# Side-chain changes in a minibinder against a Methylacidimicrobium TIR domain-containing protein

The target is a TIR domain-containing protein from Methylacidimicrobium.

Target sequence: MWFQQEECPADDEELGRVLLSWLTRKPEELPLESFCEEGGWPGPWEGHVDEIRRSCDRVVAVVSVSFEERVSACCDLGSAKEELGYHGIPRYGRLEIAIDSRTGDRTVRPLP

Starting minibinder: SRRRRKLRNRLGNLAHQAKHAERFSRSELAYSFAAFARAIRALVGSDHEVARRLVALLERMAERGSVSPEEYEEMIRLGRELVREVN

The two are predicted to dock like this:
């Protein structure tokens, strides 16, 4: 879509904002669980675009994300008296977003 | 094994979320079910029968953003079976 005639910004800053907006609308495409070292789930994330590389047939962006990994405080607890909760661990990661300029197809993968 | 521990930990955390589903939005639950399906594919691959069945269940629950008591029990059963079968 962005790489049809009216939607691909030439300005990297604007492209970065469009990419972050898309990721916010498509949370199921964010593999944040790859950064959850304790097997927890991610809380709300924030991020920024570190780099955009353009070539004749694709755009590649690197996005830094930060969030709290939430881990059950009582995964194996048998206590019936206490309300189960979680604790948080600060996490950081980088995502690679690749966009095929011809089709608009997008992939998101975690970086090491 | 490291794979077994990762799956066990993820199952335990997902079980917590599903047990307390009223504390999470529909989209939060959908994300968590989809994320576990992705993790299973990454750690086990697509050829394992128990993994395929568990992924299919997770994807149905992710599509709805909810879990029934029957689905919860099946998820736990398949998850424990998968943990036992990986190295």
């Amino acid at each position: 879509m962005w790489f049809q005639q009216e939607e691909c910004p030439a300005d990297d800053e604007e492209l970065g904002r469009v990419l972050l907006s898309w990721l916010t609308r498509k949370p199921e495409e964010l593999p944040l669980e790859s950064f959850c070292e304790e097997g927890g789930w991610p809380g709300p994330w924030e991020g920024h675009v570190d780099e955009i590389r353009r070539s004749c047939d694709r755009v590649v962006a690197v996005v830094s994300v930060s969030f709290e990994e939430r881990v059950s405080a009582c995964c194996d607890l048998g206590s019936a008296k206490e309300e189960l909760g979680y604790h948080g661990i600060p996490r950081y990661g980088r995502l690679e977003i690749a966009i095929d300029s011809r089709t608009g197809d997008r992939t998101v993968r975690p970086l090491p | 094994s490291r794979r077994r521990r990762k799956l066990r930990n993820r199952l335990g955390n997902l079980a917590h979320q599903a047990k307390h589903a009223e504390r999470f939005s529909r989209s939060e639950l959908a994300y968590s079910f989809a994320a576990f399906a992705r993790a299973i594919r990454a750690l086990v691959g697509s050829d394992h029968e128990v993994a395929r069945r568990l992924v299919a269940l997770l994807e149905r629950m992710a599509e709805r953003g909810s879990v029934s008591p029957e689905e919860y029990e099946e998820m736990i059963r398949l998850g424990r079976e998968l943990v036992r079968e990986v190295n």

Every structure and binding outcome described here is a computational prediction, and none is a measurement.

## Step 1: F24Y

Binder residue F24 lies in the loop after helix 1 and rests against target W41. With tyrosine in its place, the design underperforms the starting baseline in silico, and the change is dropped. Y24 still meets target W41, so the contacts do not explain the decline. Possibly the added hydroxyl is awkward to accommodate beside a largely nonpolar surface.

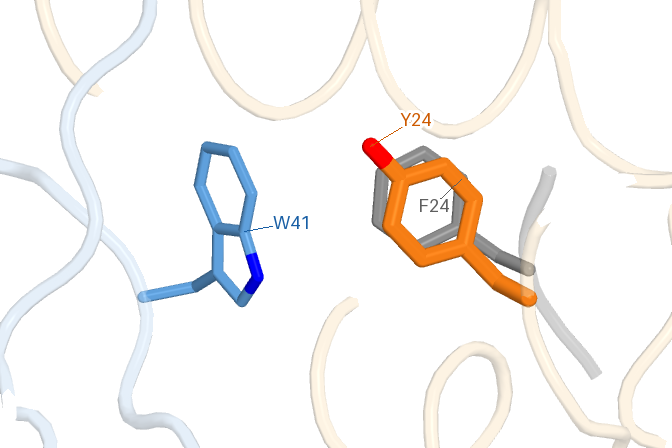
F24Y beside target W41, with the old side chain in gray, the new one in orange and target residues in blue. The close-ups each come from a single predicted structure, whose polar contacts are dashed; only those that persist from model to model count as bonds in the text.

## Step 2: A30S

In binder helix 2, A30 has no lasting contact with the target. The serine variant is predicted to bind about as well as the baseline, which stays as it is. S30 also makes no consistent contact, so its hydroxyl presumably has little to add.

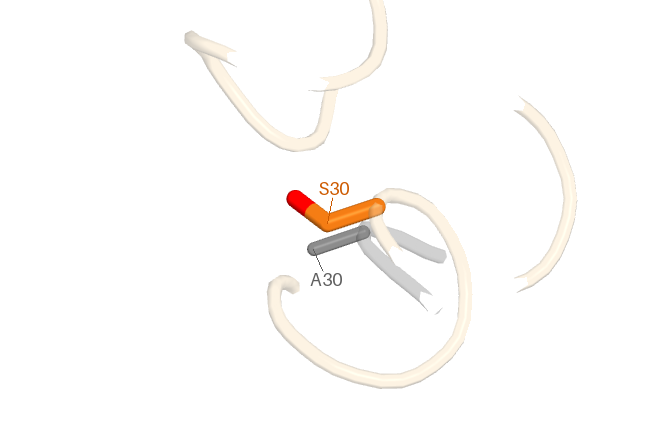
A30S, with no target residue near enough to be drawn.

## Step 3: R10H

R10, in binder helix 1, donates a hydrogen bond to the backbone of target E33 and lies against both E33 and G39. Replacing it with histidine gives a design that far outperforms the baseline in silico, and R10H is carried forward.

H10 touches only target G39, and the binder shifts its pose. Binder H20 now reaches target E83, while binder R23 and F24 reach target L84. In exchange, binder H16 leaves target W41 and binder Y31 loses its hydrogen bond to target E33. The more compact side chain probably lets helix 1 settle against the target loop bearing E83 and L84, a benefit that seems to outweigh the lost hydrogen bonds.

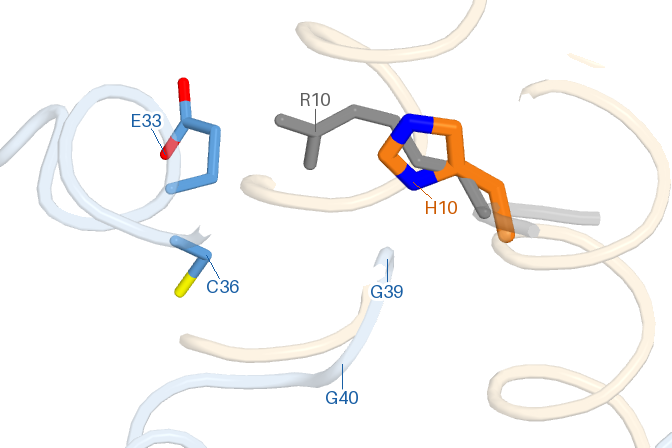
R10H with target E33, C36, G39 and G40.

## Step 4: N13W

Binder N13, in helix 1, hydrogen-bonds to the backbone of target G39 and S72 and nestles among G39, G40, W41 and V71. The tryptophan variant is predicted to bind far worse and is discarded.

W13 contacts target G40, W41, R70, L84 and Y86 and bonds to the R70 backbone, but the pose moves. Binder R2, R5 and K6 pick up target E37, E38 and G39, respectively, while binder H16 loses target S72 and G85, and binder H20 loses target E83. The indole is probably too bulky for a site where a small amide bridges separate stretches of backbone.

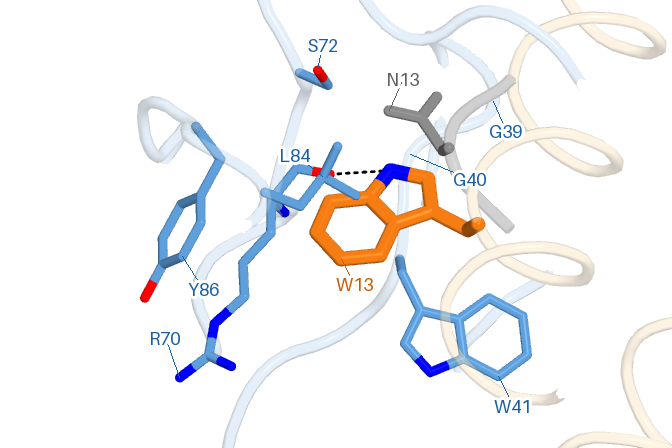
N13W with target G39, G40, W41, R70, S72, L84 and Y86.

## Step 5: F24K

In the current baseline, binder loop residue F24 sits against target W41, L84 and Y86. Lysine here underperforms by a wide margin in silico and is not kept. The variant cannot be placed on the target with confidence. A flexible, charged side chain is likely a poor substitute for a ring in this hydrophobic patch, where even tyrosine fares worse than phenylalanine.

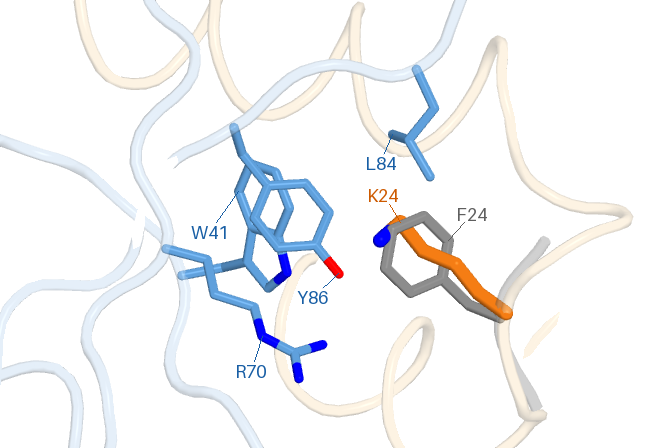
F24K laid onto the baseline pose, with target W41, R70, L84 and Y86.

## Step 6: Q17E

Q17 projects from binder helix 1 onto target W41. Changing it to glutamate leaves predicted binding far worse, so the baseline stands. No reliable pose emerges. Since the two residues are nearly the same shape, charge is the likely cause: a carboxylate is costly to shield from water against a tryptophan ring, especially on a target already rich in acidic residues.

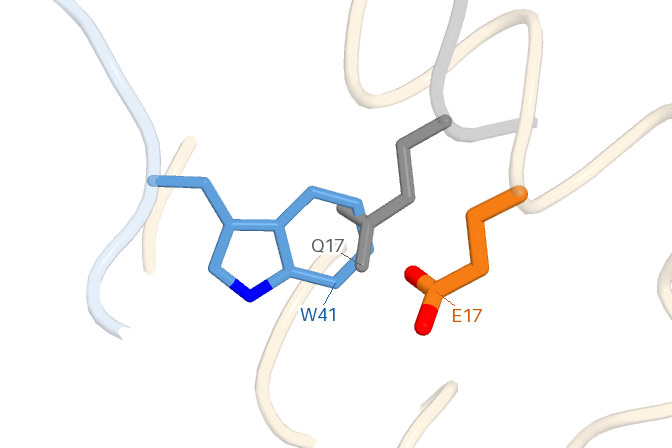
Q17E beside target W41.

## Step 7: L11A

Binder L11, in helix 1, makes a hydrophobic contact with L77 in a target loop. When it is trimmed to alanine, the design falls far below the baseline in silico and is set aside. Its binding pose becomes uncertain. A methyl group probably cannot reach target L77, and the leucine may also help support the binder's own fold.

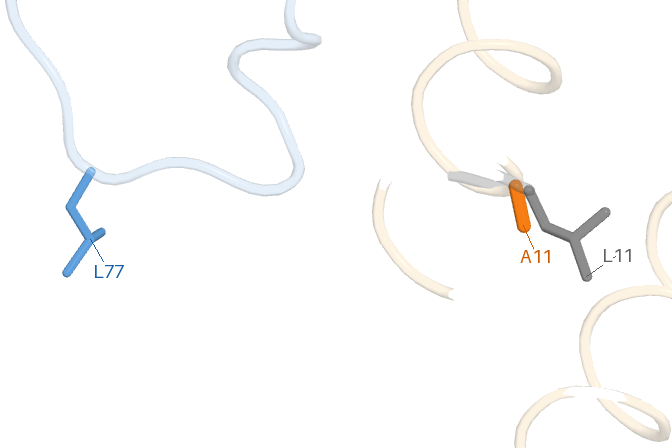
L11A beside target L77.

## Step 8: H10N

H10, introduced earlier in binder helix 1, lies against target G39. Asparagine at this position is predicted to bind much worse, and histidine is retained. N10 still touches target G39, so the contacts offer no explanation. Asparagine may cover the glycine less fully or suit the helix less well; in any case, being smaller than arginine is not sufficient.

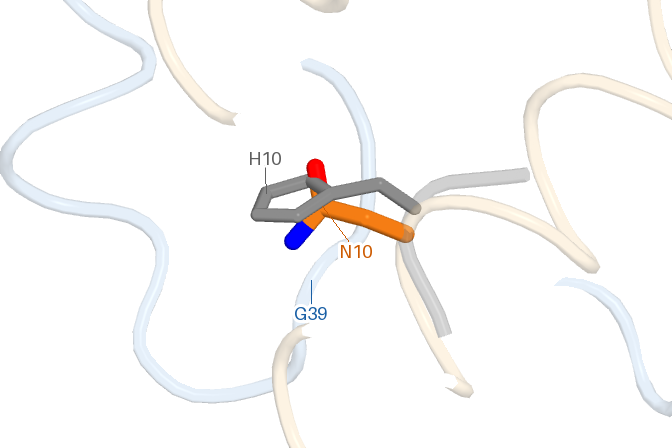
H10N beside target G39.

## Step 9: R38N

From binder helix 2, R38 hydrogen-bonds to the backbone of target E28 and L30 and lies along E33, with which it forms a salt bridge. The asparagine variant underperforms severely in silico and is rejected. It has no dependable pose on the target. A short, neutral amide cannot form the salt bridge and probably falls short of the backbone carbonyls that arginine reaches.

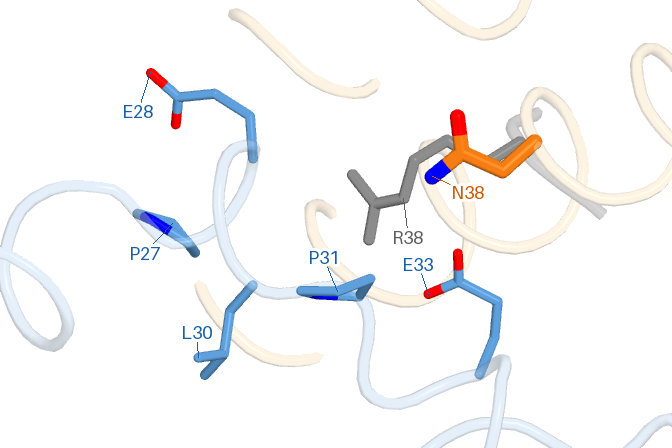
R38N laid onto the baseline pose, with target P27, E28, L30, P31 and E33.

## Step 10: A35E

A35, in binder helix 2, fits against target E33 and P42. With glutamate there, the design is predicted to bind far worse, and the baseline is unchanged. The prediction settles on no trustworthy arrangement of the complex. Crowding and repulsion could both contribute, since the change puts a larger, negative side chain next to target E33.

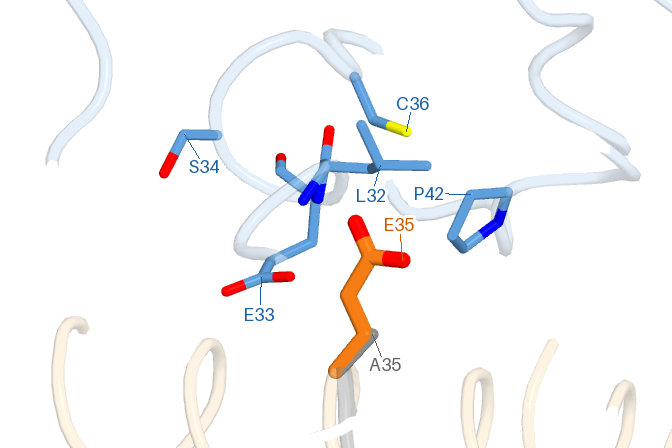
A35E laid onto the baseline pose, with target L32, E33, S34, C36 and P42.

## Step 11: R23W

Toward the end of binder helix 1, R23 leans on target L84. Tryptophan in its place underperforms markedly in silico and is not adopted. W23 touches target G85 instead, binder H16 loses target L84, and binder H20 loses both E83 and L84. The rigid indole seemingly cannot lie along this loop as the flexible arginine does, and so disturbs its neighbours' contacts.

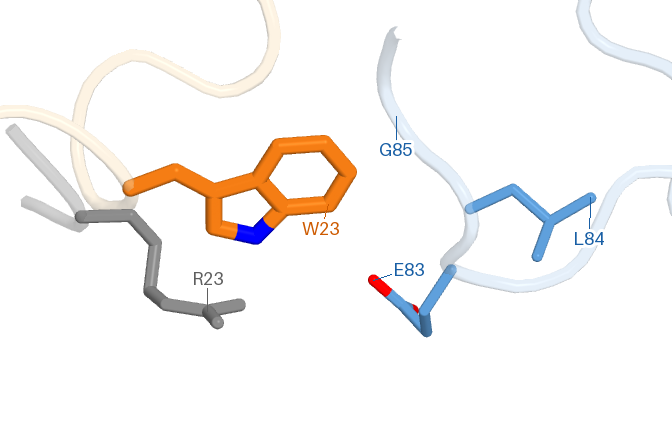
R23W with target E83, L84 and G85.

## Step 12: L11E

This change returns to binder L11, the helix 1 partner of target L77, and substitutes glutamate. The variant is predicted to bind far worse, so leucine remains.

E11 makes no persistent target contact. Binder H10 gains a hydrogen bond to the backbone of target G39, but binder H16 parts from target L84, and binder H20 from E83 and L84. Together with the alanine result, this suggests that position 11 needs both size and hydrophobic character.

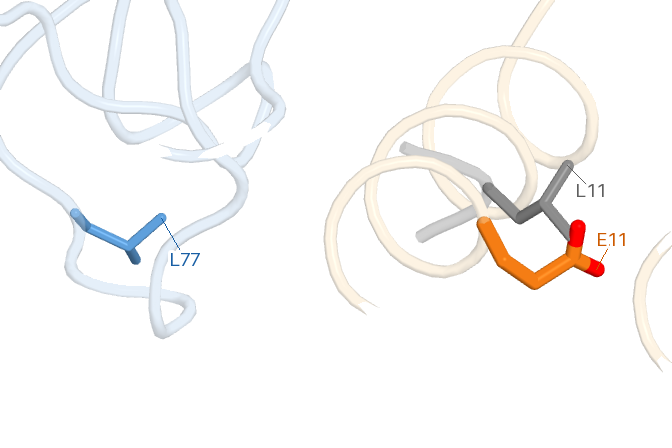
L11E beside target L77.

## Step 13: G12D

G12, in binder helix 1, only grazes target C75 and D76. Introducing aspartate makes the design underperform greatly in silico, and the change is abandoned.

D12 brushes target S72 and C75, and once more binder H16 loses target L84 while binder H20 loses E83 and L84. Glycine may be what allows the helix to approach closely, whereas aspartate adds bulk and places a negative charge near target D76.

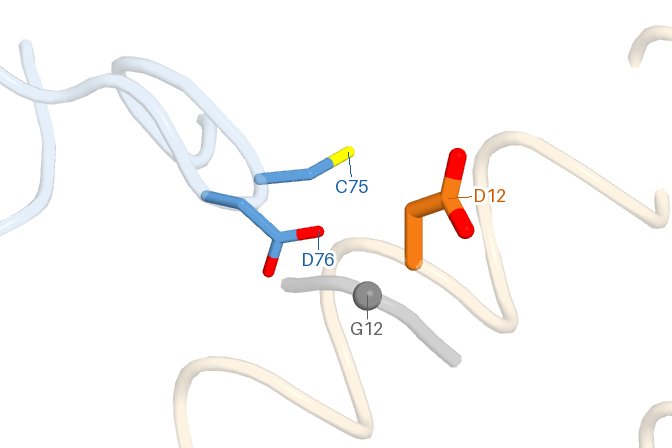
G12D with target C75 and D76.

## Step 14: Q17F

Binder Q17, which rests on target W41 from helix 1, is now replaced by phenylalanine. This design is predicted to bind better and becomes the baseline, carrying R10H+Q17F.

F17 keeps the contact with target W41. In binder helix 2, A30 comes up against target P27, Y31 gains a hydrogen bond to the backbone of target G43, and S32 loses touch with target W41. An aromatic ring likely complements the tryptophan better than an amide does, a preference for nonpolar contact that also fits the result with glutamate.

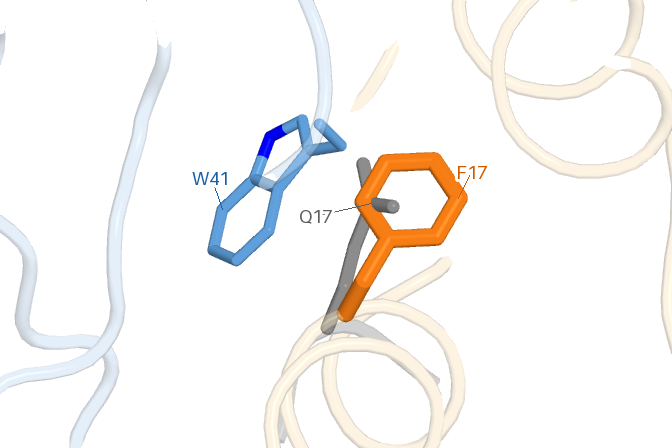
Q17F beside target W41.

## Step 15: Y31M

Y31, in binder helix 2, lies against target P27, P42 and W45 and hydrogen-bonds to the backbone of P42 and G43. The methionine variant outperforms the baseline in silico and replaces it, giving R10H+Q17F+Y31M.

M31 retains target P27 and P42, without the W45 contact or the hydrogen bonds. Binder S32 regains target W41, and binder A30 loses target P27. A flexible, nonpolar side chain may fit between the prolines more comfortably, letting helix 2 close on target W41.

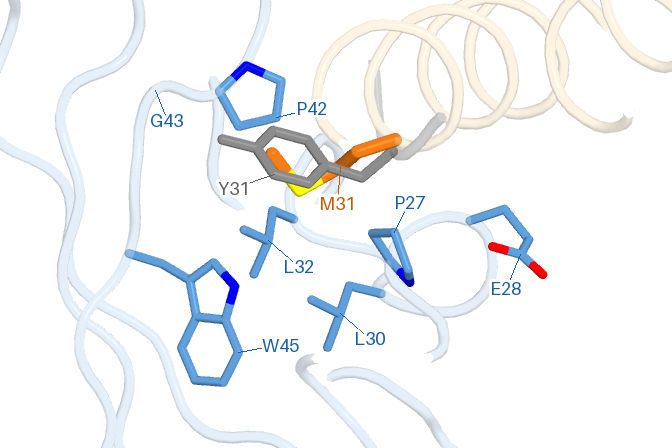
Y31M with target P27, E28, L30, L32, P42, G43 and W45.

## Step 16: H10Q

Binder H10, still against target G39 in helix 1, is changed to glutamine. Predicted binding is essentially unchanged, and the baseline keeps histidine. Q10 preserves the contact and adds a hydrogen bond to the backbone of target G39, with no evident net gain. Glutamine and histidine have similar reach, which may explain why both suit a site where the shorter asparagine and longer arginine did poorly in earlier backgrounds.

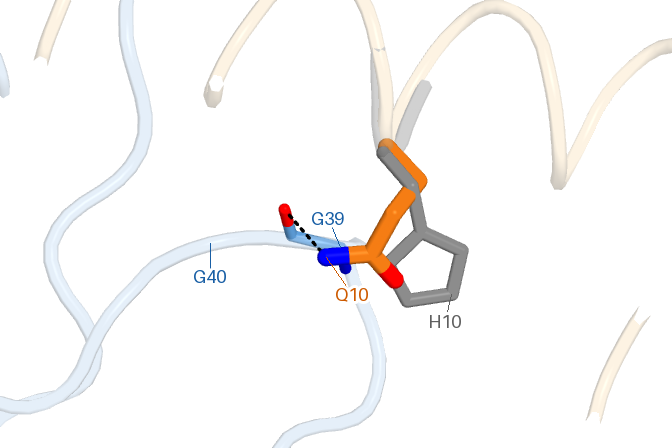
H10Q with target G39 and G40.

## Step 17: A34S

A34, in binder helix 2, touches target E28. With serine, the design performs on a par with the baseline in silico, and the change is not carried forward. S34 maintains that contact, and binder K19 newly meets target E82. The site appears to accept either small side chain.

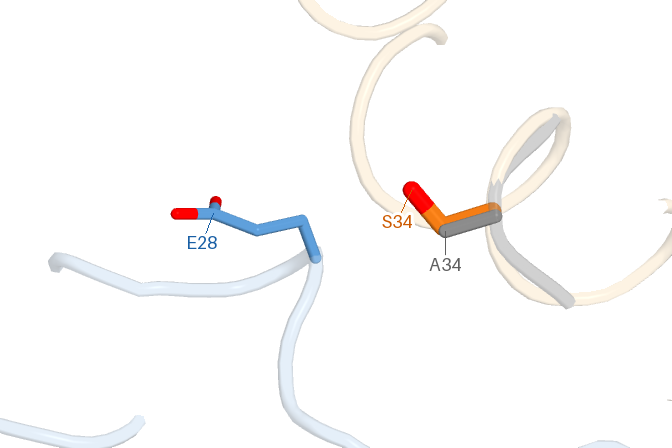
A34S beside target E28.

## Step 18: R38A

Binder R38 in helix 2 still bonds to the backbone of target E28 and L30 and pairs with E33. Cutting it back to alanine yields a design predicted to bind far worse, so arginine stays. The variant's position on the target is unresolved. Alanine favors helices, so the shared decline with asparagine points more to the loss of arginine's reach, charge and hydrogen bonds than to a weakened helix.

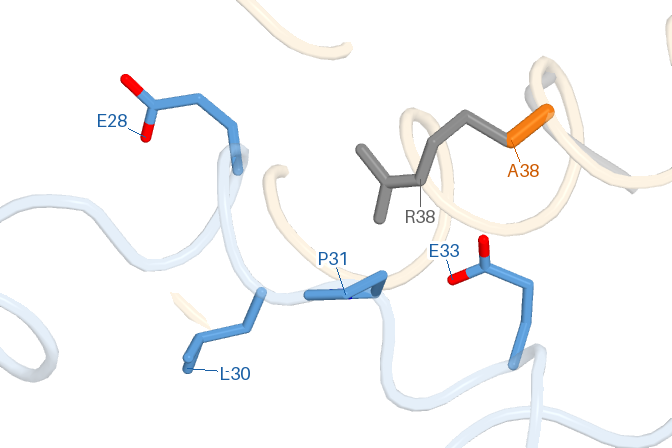
R38A laid onto the baseline pose, with target E28, L30, P31 and E33.

## Step 19: I76M

I76, in binder helix 4, makes only glancing contact with target L77. Methionine neither outperforms nor underperforms appreciably in silico, and the baseline is retained. M76 has no consistent target contact, which suggests that the original one contributes little.

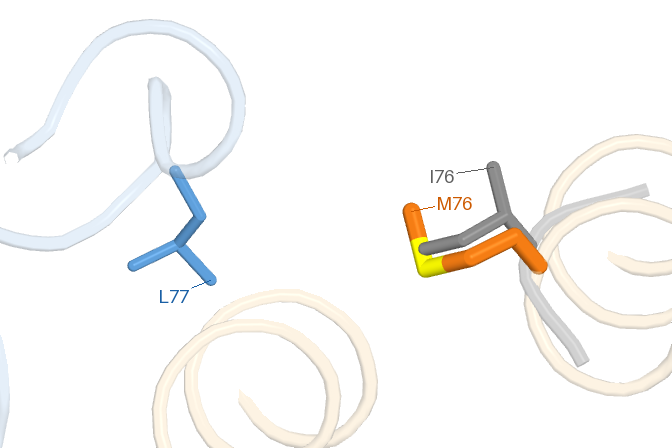
I76M beside target L77.

## The design carrying R10H+Q17F+Y31M

The best design overall combines R10H+Q17F+Y31M. It is predicted to bind far better than the starting minibinder, and its interface is modelled with confidence.

Final sequence: SRRRRKLRNHLGNLAHFAKHAERFSRSELAMSFAAFARAIRALVGSDHEVARRLVALLERMAERGSVSPEEYEEMIRLGRELVREVN

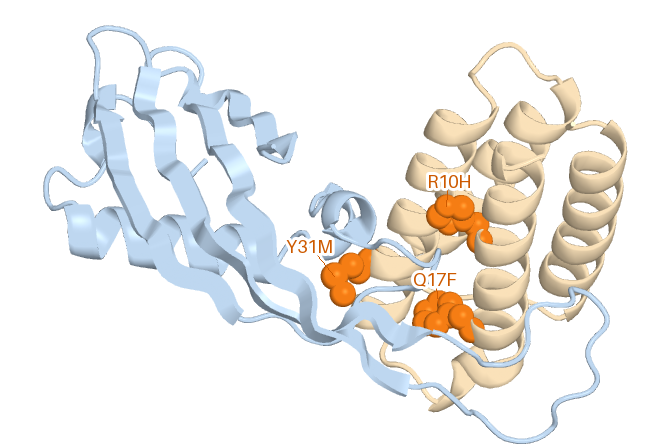
The whole final complex, with the target in pale blue, the binder in pale orange and the side chains that differ from the start as orange spheres.

## What the target wants from a binder

The predictions favor a nonpolar, largely aromatic surround for target W41, supplied by binder F17 and F24, with S32 and F36 also in contact. On either side, they favor leucine at binder position 11 against target L77 and methionine over tyrosine at position 31 against target P27 and P42. Binder H16, H20 and R23 lie along target E83 to G85, and several poorly performing variants lose contacts there, although H16 and H20 are never changed themselves.

The favored polar anchors are binder N13, which bonds to the backbone of target G39 and S72, and binder R38, which joins the E28 and L30 backbone to a salt bridge with target E33. Binder position 10 does best with histidine or glutamine beside target G39, while positions 12 and 35 appear to need their small glycine and alanine. Modest changes at binder positions 30, 34 and 76 make little difference.

The predictions disfavor acidic side chains at binder positions 11, 12, 17 and 35, tryptophan at 13 or 23, lysine or tyrosine at 24, arginine or asparagine at 10, and any of the tested truncations of L11 or R38. Throughout, a side chain's fit to its site appears to matter more than the addition of a hydrogen bond.